Scientist: An exposed strand needs hydrogen-bond partners, while the helix beside it mixes greasy and charged side chains. How can a 69-residue minibinder satisfy both? The target is an AsnC/Lrp ligand binding domain-containing transcription regulator from the Cyanobacteriota/Melainabacteria group.

Target sequence: MPTSAYILIECVPGKSSELVNFIKEIAEVKTTHQVTGPYDIIIFVEAEDLRKIGENVLKKIQSTGFVSRTLTCVTVDRD

Starting binder: SIEKVIELVEQVKEVFKDSDVITEVDFEDRVVWVIVRPKDNPEKETIFKIPLHGLGELAIKELSEYLNQ

Computed backbone of the complex, before any changes:
Amino acid sequence: MPTSAYILIECVPGKSSELVNFIKEIAEVKTTHQVTGPYDIIIFVEAEDLRKIGENVLKKIQSTGFVSRTLTCVTVDRD
Amino acid sequence: SIEKVIELVEQVKEVFKDSDVITEVDFEDRVVWVIVRPKDNPEKETIFKIPLHGLGELAIKELSEYLNQ
Repeated sequence: MPTSAYILIECVPGKSSELVNFIKEIAEVKTTHQVTGPYDIIIFVEAEDLRKIGENVLKKIQSTGFVSRTLTCVTVDRD
Repeated sequence: SIEKVIELVEQVKEVFKDSDVITEVDFEDRVVWVIVRPKDNPEKETIFKIPLHGLGELAIKELSEYLNQ
């Protein structure tokens, strides 16, 4: 069963647009929004499981060096 | 189910095995917080919020005891 989550991303100052462009190339990312507030970017992701979200999304965006902190809100599973 | 929540926590631990992983059960909000702190840069936390939807109080207490061992 697929796993989905909203990920709140705090970006290193001055790198938000570059990080957004990088994120849009990630297959598991279904929506991307730059936002105001304590976080800079909110994304919605879907993957086979949380392992894939961690490896294919979180570790990839963190490897850019443009990420400060993330908060991953796993969605409520109806099953 | 408790088993599904444990599975999710273990997946986080697998992905971030080089980091310190801390689990905290929030009984009031009915979530598990999984806090990943990289050893080389602990201020750059990765946090997961996992819902405990559908679990009763006894199941949540059992989960908390399991995760705190």

Colleague: The binder pairs its third strand with the target's T70 to V74 and lays its first helix against the target's helix around L50 to K59. Every structure and outcome here comes from prediction, not measurement.

Scientist: The binder's I50, in that strand, only grazes target V74. Does I50→E improve binding?

Colleague: No, a large regression is predicted. The variant cannot be placed reliably on the target. Perhaps a charge is costly where isoleucine supports the fold or interface. The starting design remains the current lead.

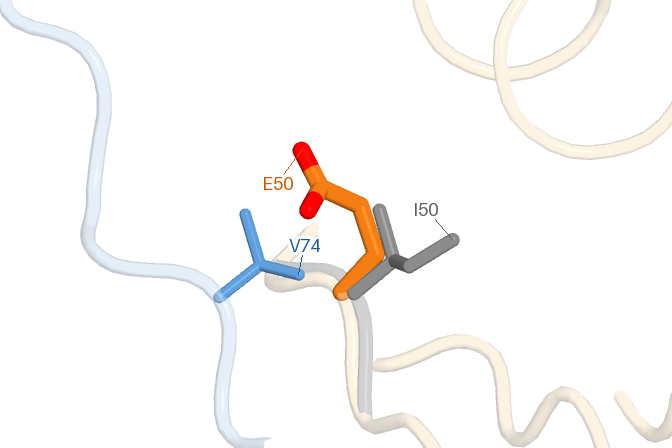
I50→E overlaid on the earlier pose near target V74, with the old side chain gray, the new one orange and target residues blue. Throughout, dashed lines are the polar contacts of just the one model drawn; the text counts only contacts that most of the models share.

Scientist: Binder F16 rests against target L58 and K59, E45 skims S68 to T70, and T46 hydrogen-bonds to Q62. Does F16→Y/E45→F/T46→S weaken or strengthen the grip?

Colleague: It strengthens the predicted grip and becomes the current lead. Y16 trades target L58 for contact and a hydrogen bond with Q62. F45 lies against target R69 and pairs its backbone with T70, while S46 bonds to both Q62 and T70. Binder E43 and K44 also engage. Longer strand pairing and the added hydroxyl may help, but no mutation can be credited alone.

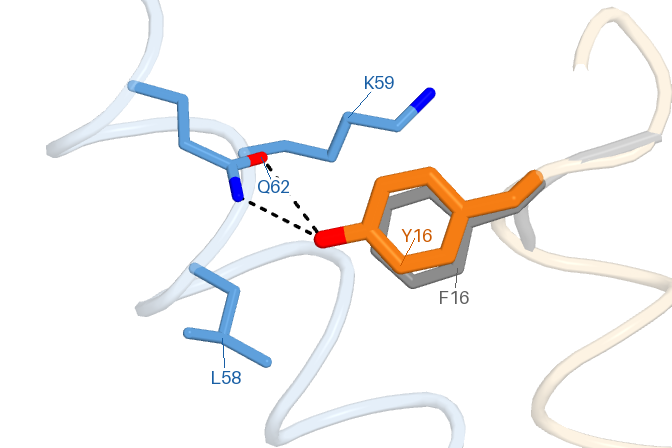
F16→Y with target L58, K59 and Q62.

Scientist: Binder E3 has no lasting target contact. K49 pairs its backbone with target T72 and V74 and touches C73. How would you classify binding with E3→M/K49→R?

Colleague: Increased, in the prediction, so both mutations join the current lead. M3 stays off the target and R49 repeats the lysine's contacts, leaving the gain unexplained.

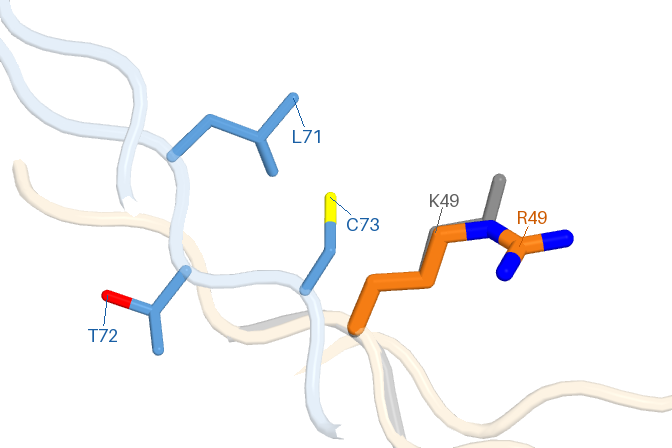
K49→R with target L71, T72 and C73.

Scientist: In the binder's first helix, L8 touches target L50, and V15 meets R51, G54 and K59. Is L8→E/V15→T worth it?

Colleague: Not for binding; no change is expected, so neither is kept. E8 still touches target L50 and adds a salt bridge to R78. T15 keeps G54 and K59 but loses R51, and binder F48 leaves target L50. Gains and losses may cancel.

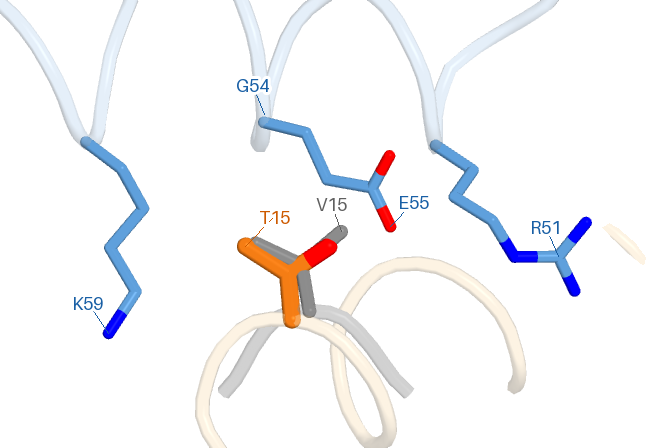
V15→T with target R51, G54, E55 and K59.

Scientist: Binder E14 forms a salt bridge with target R51, K44 touches S68, and R49 sits in the paired strand against C73. With E14→D/K44→S/R49→F, is binding tightened or loosened?

Colleague: Greatly loosened, by the look of the model, and the current lead stands. Yet D14 keeps the bridge, and F49 keeps the pairing and C73 while adding target L71. S44 only brushes target V67 and S68. These modest changes don't explain so large a fall.

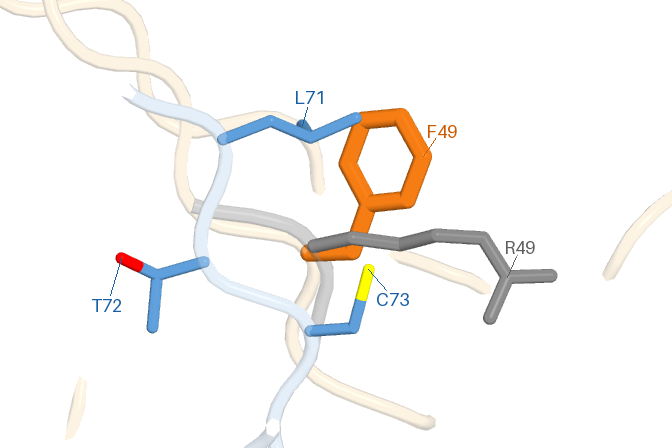
R49→F with target L71, T72 and C73.

Scientist: Back to binder L8, against target L50. Does L8→Q make the association less stable?

Colleague: No, the predicted association becomes more stable, making this the current lead. Q8 still touches target L50. Binder I50 now reaches that leucine as Q11 eases off it, and binder K4 gains a salt bridge to target D77. Glutamine may suit a partly exposed position, offering carbon for contact and a polar tip for water.

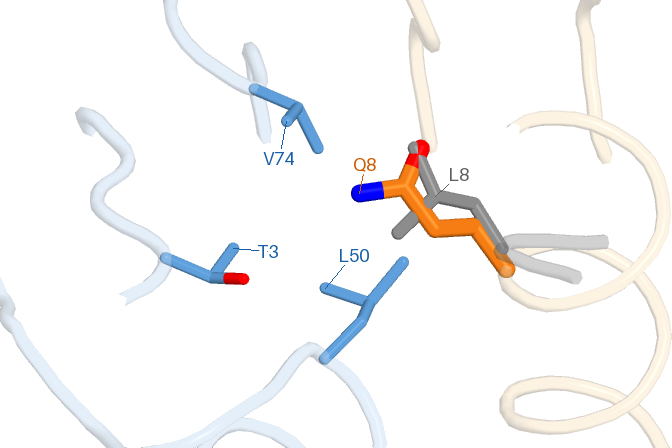
L8→Q with target T3, L50 and V74.

Scientist: Binder I2 is off the interface, K4 has that bridge, and H53 leans on target V76. Is I2→M/K4→R/H53→V an improvement?

Colleague: No, predicted binding is neither better nor worse, so the current lead stays. M2 remains uninvolved and V53 still touches target V76. R4 keeps the bridge, lies against target D77 and hydrogen-bonds to T3, without evident benefit.

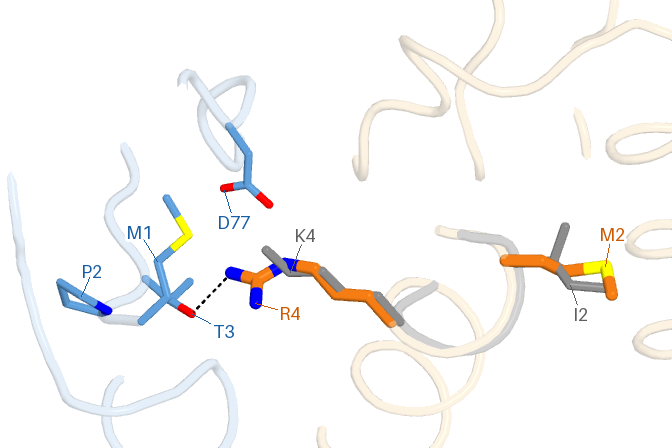
K4→R and I2→M with target M1, P2, T3 and D77.

Scientist: Binder I47 pairs its backbone with target T70 and T72 and touches L71. Which way does I47→T shift the grip?

Colleague: Neither way in the prediction, and it isn't kept. T47 preserves those contacts, though binder F48 loses target L50. Threonine is β-branched like isoleucine, which probably keeps the strand suited to pairing.

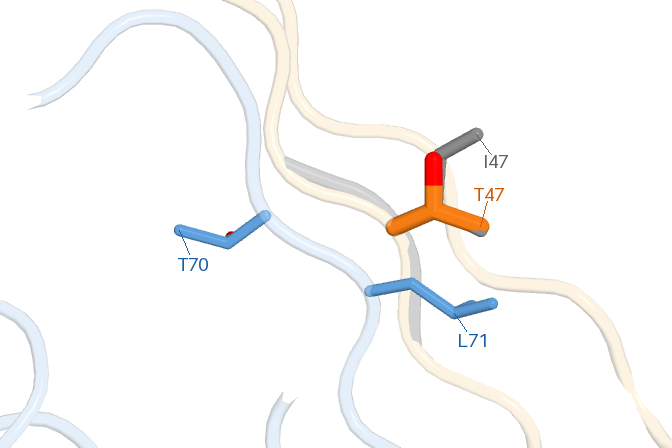
I47→T with target T70 and L71.

Scientist: Take K4, bridged to target D77, and I47, beside target L71, together with the binder's noncontacting loop residue S19. What is the effect of K4→R/S19→D/I47→T?

Colleague: Predicted binding is unchanged, as is the current lead. The bridge and pairing persist, and D19 stays clear. Binder F48 and R49 lose target L50 and C73 respectively, apparently at little cost.

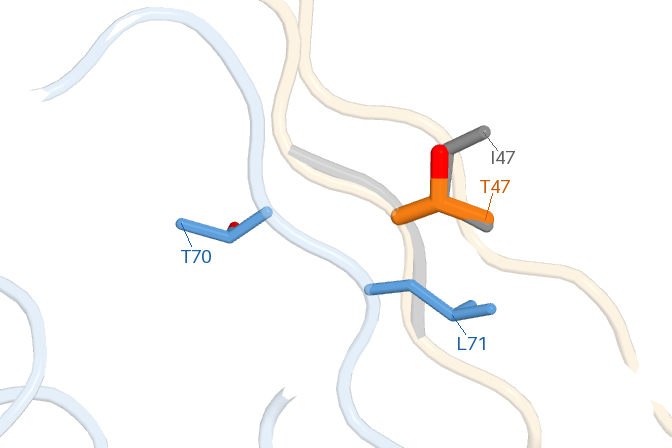
I47→T, from K4→R/S19→D/I47→T, with target T70 and L71.

Scientist: Binder D29 is another loop residue away from the target. With the same bridging and pairing positions, is K4→R/D29→N/I47→T worthwhile?

Colleague: No gain is expected and no loss, so it is set aside. R4 bonds to target T3 and D77, T47 still pairs, and N29 makes no lasting contact. Binder F48 again leaves target L50. The main interactions survive, which may be enough.

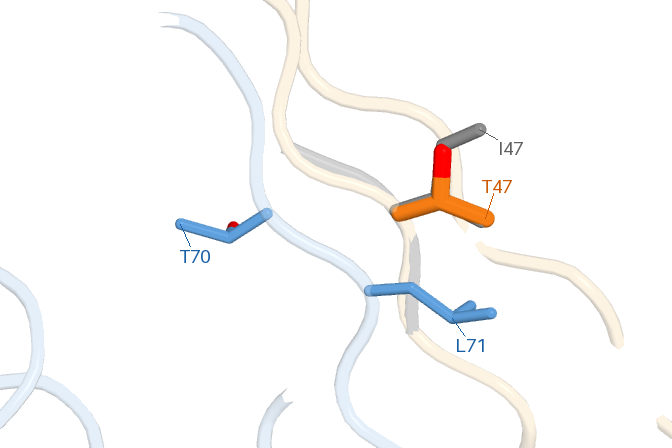
I47→T, from K4→R/D29→N/I47→T, with target T70 and L71.

Scientist: Binder V12 touches target L50 from the first helix. Does V12→P tighten or loosen binding?

Colleague: It loosens predicted binding severely and is discarded. No trustworthy bound arrangement emerges. Proline lacks the backbone NH a helix needs, so it probably distorts this whole contact surface.

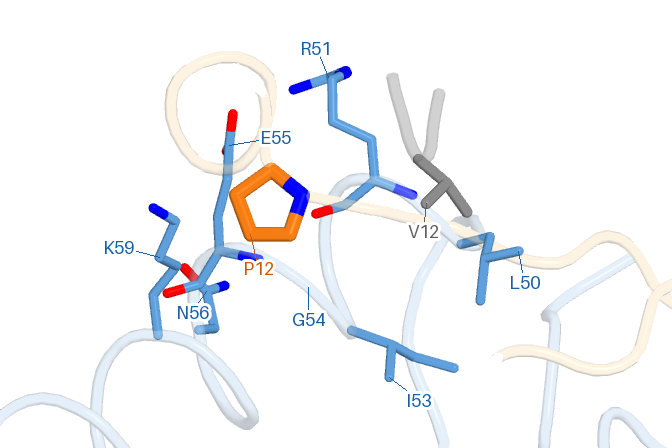
V12→P overlaid on the earlier pose, with target L50, R51, I53, G54, E55, N56 and K59.

Scientist: Binder H53 meets target V76 from a loop. Does H53→S destabilize the association?

Colleague: No, predicted stability is about the same, and the current lead keeps histidine. S53 only skims target V76 and D77, suggesting that this peripheral contact contributes little.

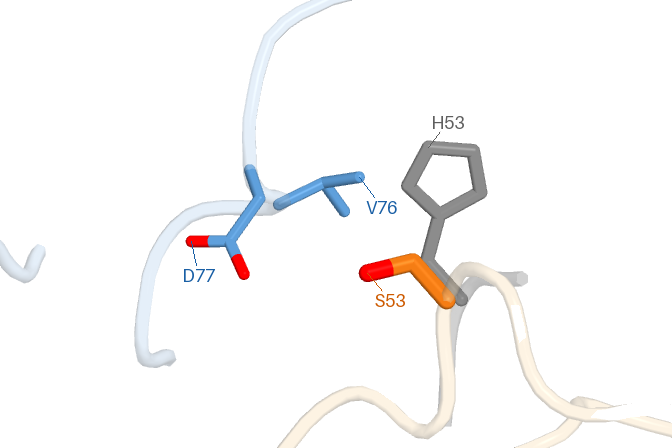
H53→S with target V76 and D77.

Scientist: Does K4→R alone, at the binder's bridge to target D77, improve binding?

Colleague: No, it is predicted to be neither better nor worse, so lysine stays. R4 forms the same bridge, and either positive side chain seems adequate.

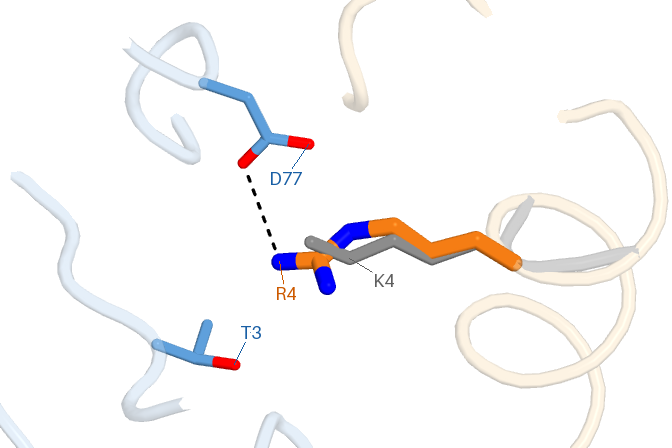
K4→R with target T3 and D77.

Scientist: Binder E14 now only grazes target R51. F48 nestles against target L50, L58 and T72, and P51 against V74 and V76. Does E14→K/F48→Y/P51→S strengthen or weaken the grip?

Colleague: It weakens the predicted grip greatly and is dropped. The binder shifts, none of the new residues holds a target contact, and Y16 loses target K59 and Q62. Hydroxyls may be unwelcome against those greasy patches, and lysine could repel target R51, but the causes can't be separated.

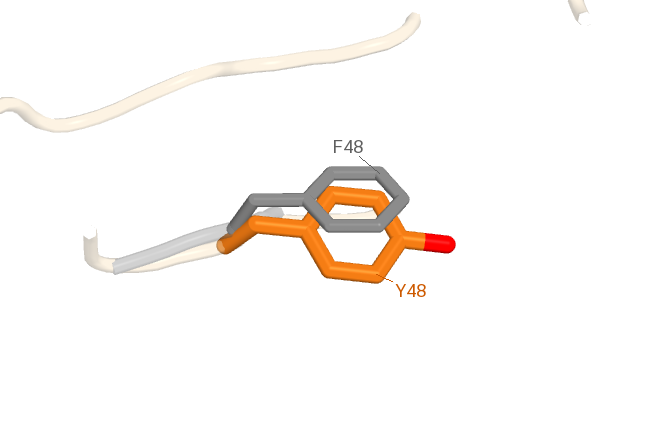
F48→Y, with the old binder overlaid on the new pose and no target residue near enough to draw.

Scientist: The binder's E10 and E62, one in each helix, make no lasting target contact. How does binding with E10→R/E62→L compare?

Colleague: Unchanged in the prediction, and neither is adopted. Both new residues stay off the target, which is probably why the charge changes matter little.

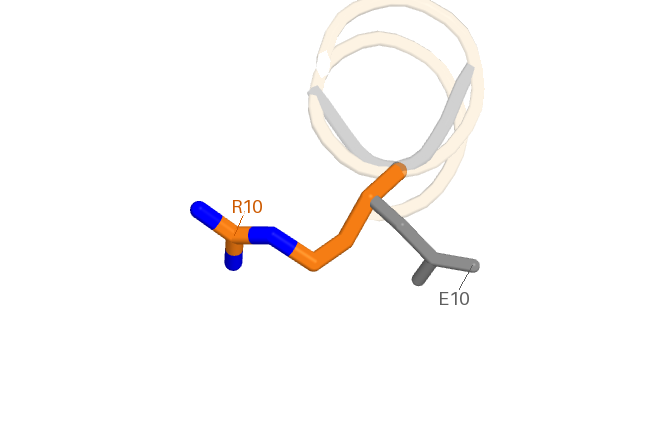
E10→R, with no target residue near enough to draw.

Scientist: Binder V36, in the second strand, is also off the interface. Is V36→A worth making?

Colleague: Not for binding; no change is expected, so valine stays. A36 doesn't engage the target, and although binder R49 loses target C73, that contact again looks dispensable.

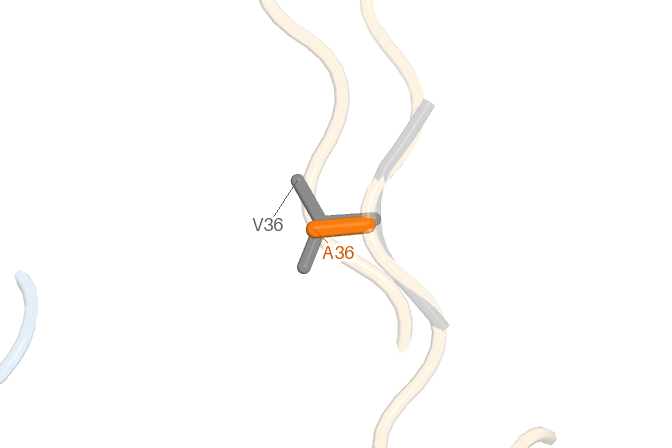
V36→A, with no target residue near enough to draw.

Scientist: Which design is best overall?

Colleague: The one carrying E3→M/L8→Q/F16→Y/E45→F/T46→S/K49→R. It is predicted to bind far better than the start, with a confidently modelled interface.

Final binder: SIMKVIEQVEQVKEVYKDSDVITEVDFEDRVVWVIVRPKDNPEKFSIFRIPLHGLGELAIKELSEYLNQ

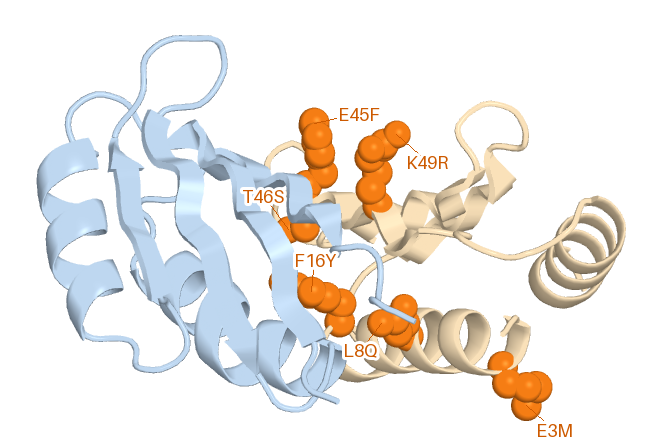
The final complex, with the target pale blue, the binder pale orange and side chains that differ from the start as orange spheres.

Scientist: So what does this target want?

Colleague: The predictions favor a strand whose backbone at binder positions 45, 47 and 49 pairs with target T70, T72 and V74. They favor nonpolar binder residues V12, F48 and I50 around target L50, with uncharged, polar Q8 alongside, V15 against the target's helix, and P51 over target V74 and V76. Binder Y16 and S46 supply hydroxyls to target Q62, though they, F45 and R49 were only favored in combinations. Lysine or arginine at binder position 4 serves target D77, while 47 accepts threonine and 53 accepts smaller residues.

Avoid glutamate at binder position 50 and proline at 12. The combinations E14→D/K44→S/R49→F and E14→K/F48→Y/P51→S are also strongly disfavored, though the individual culprits are unknown.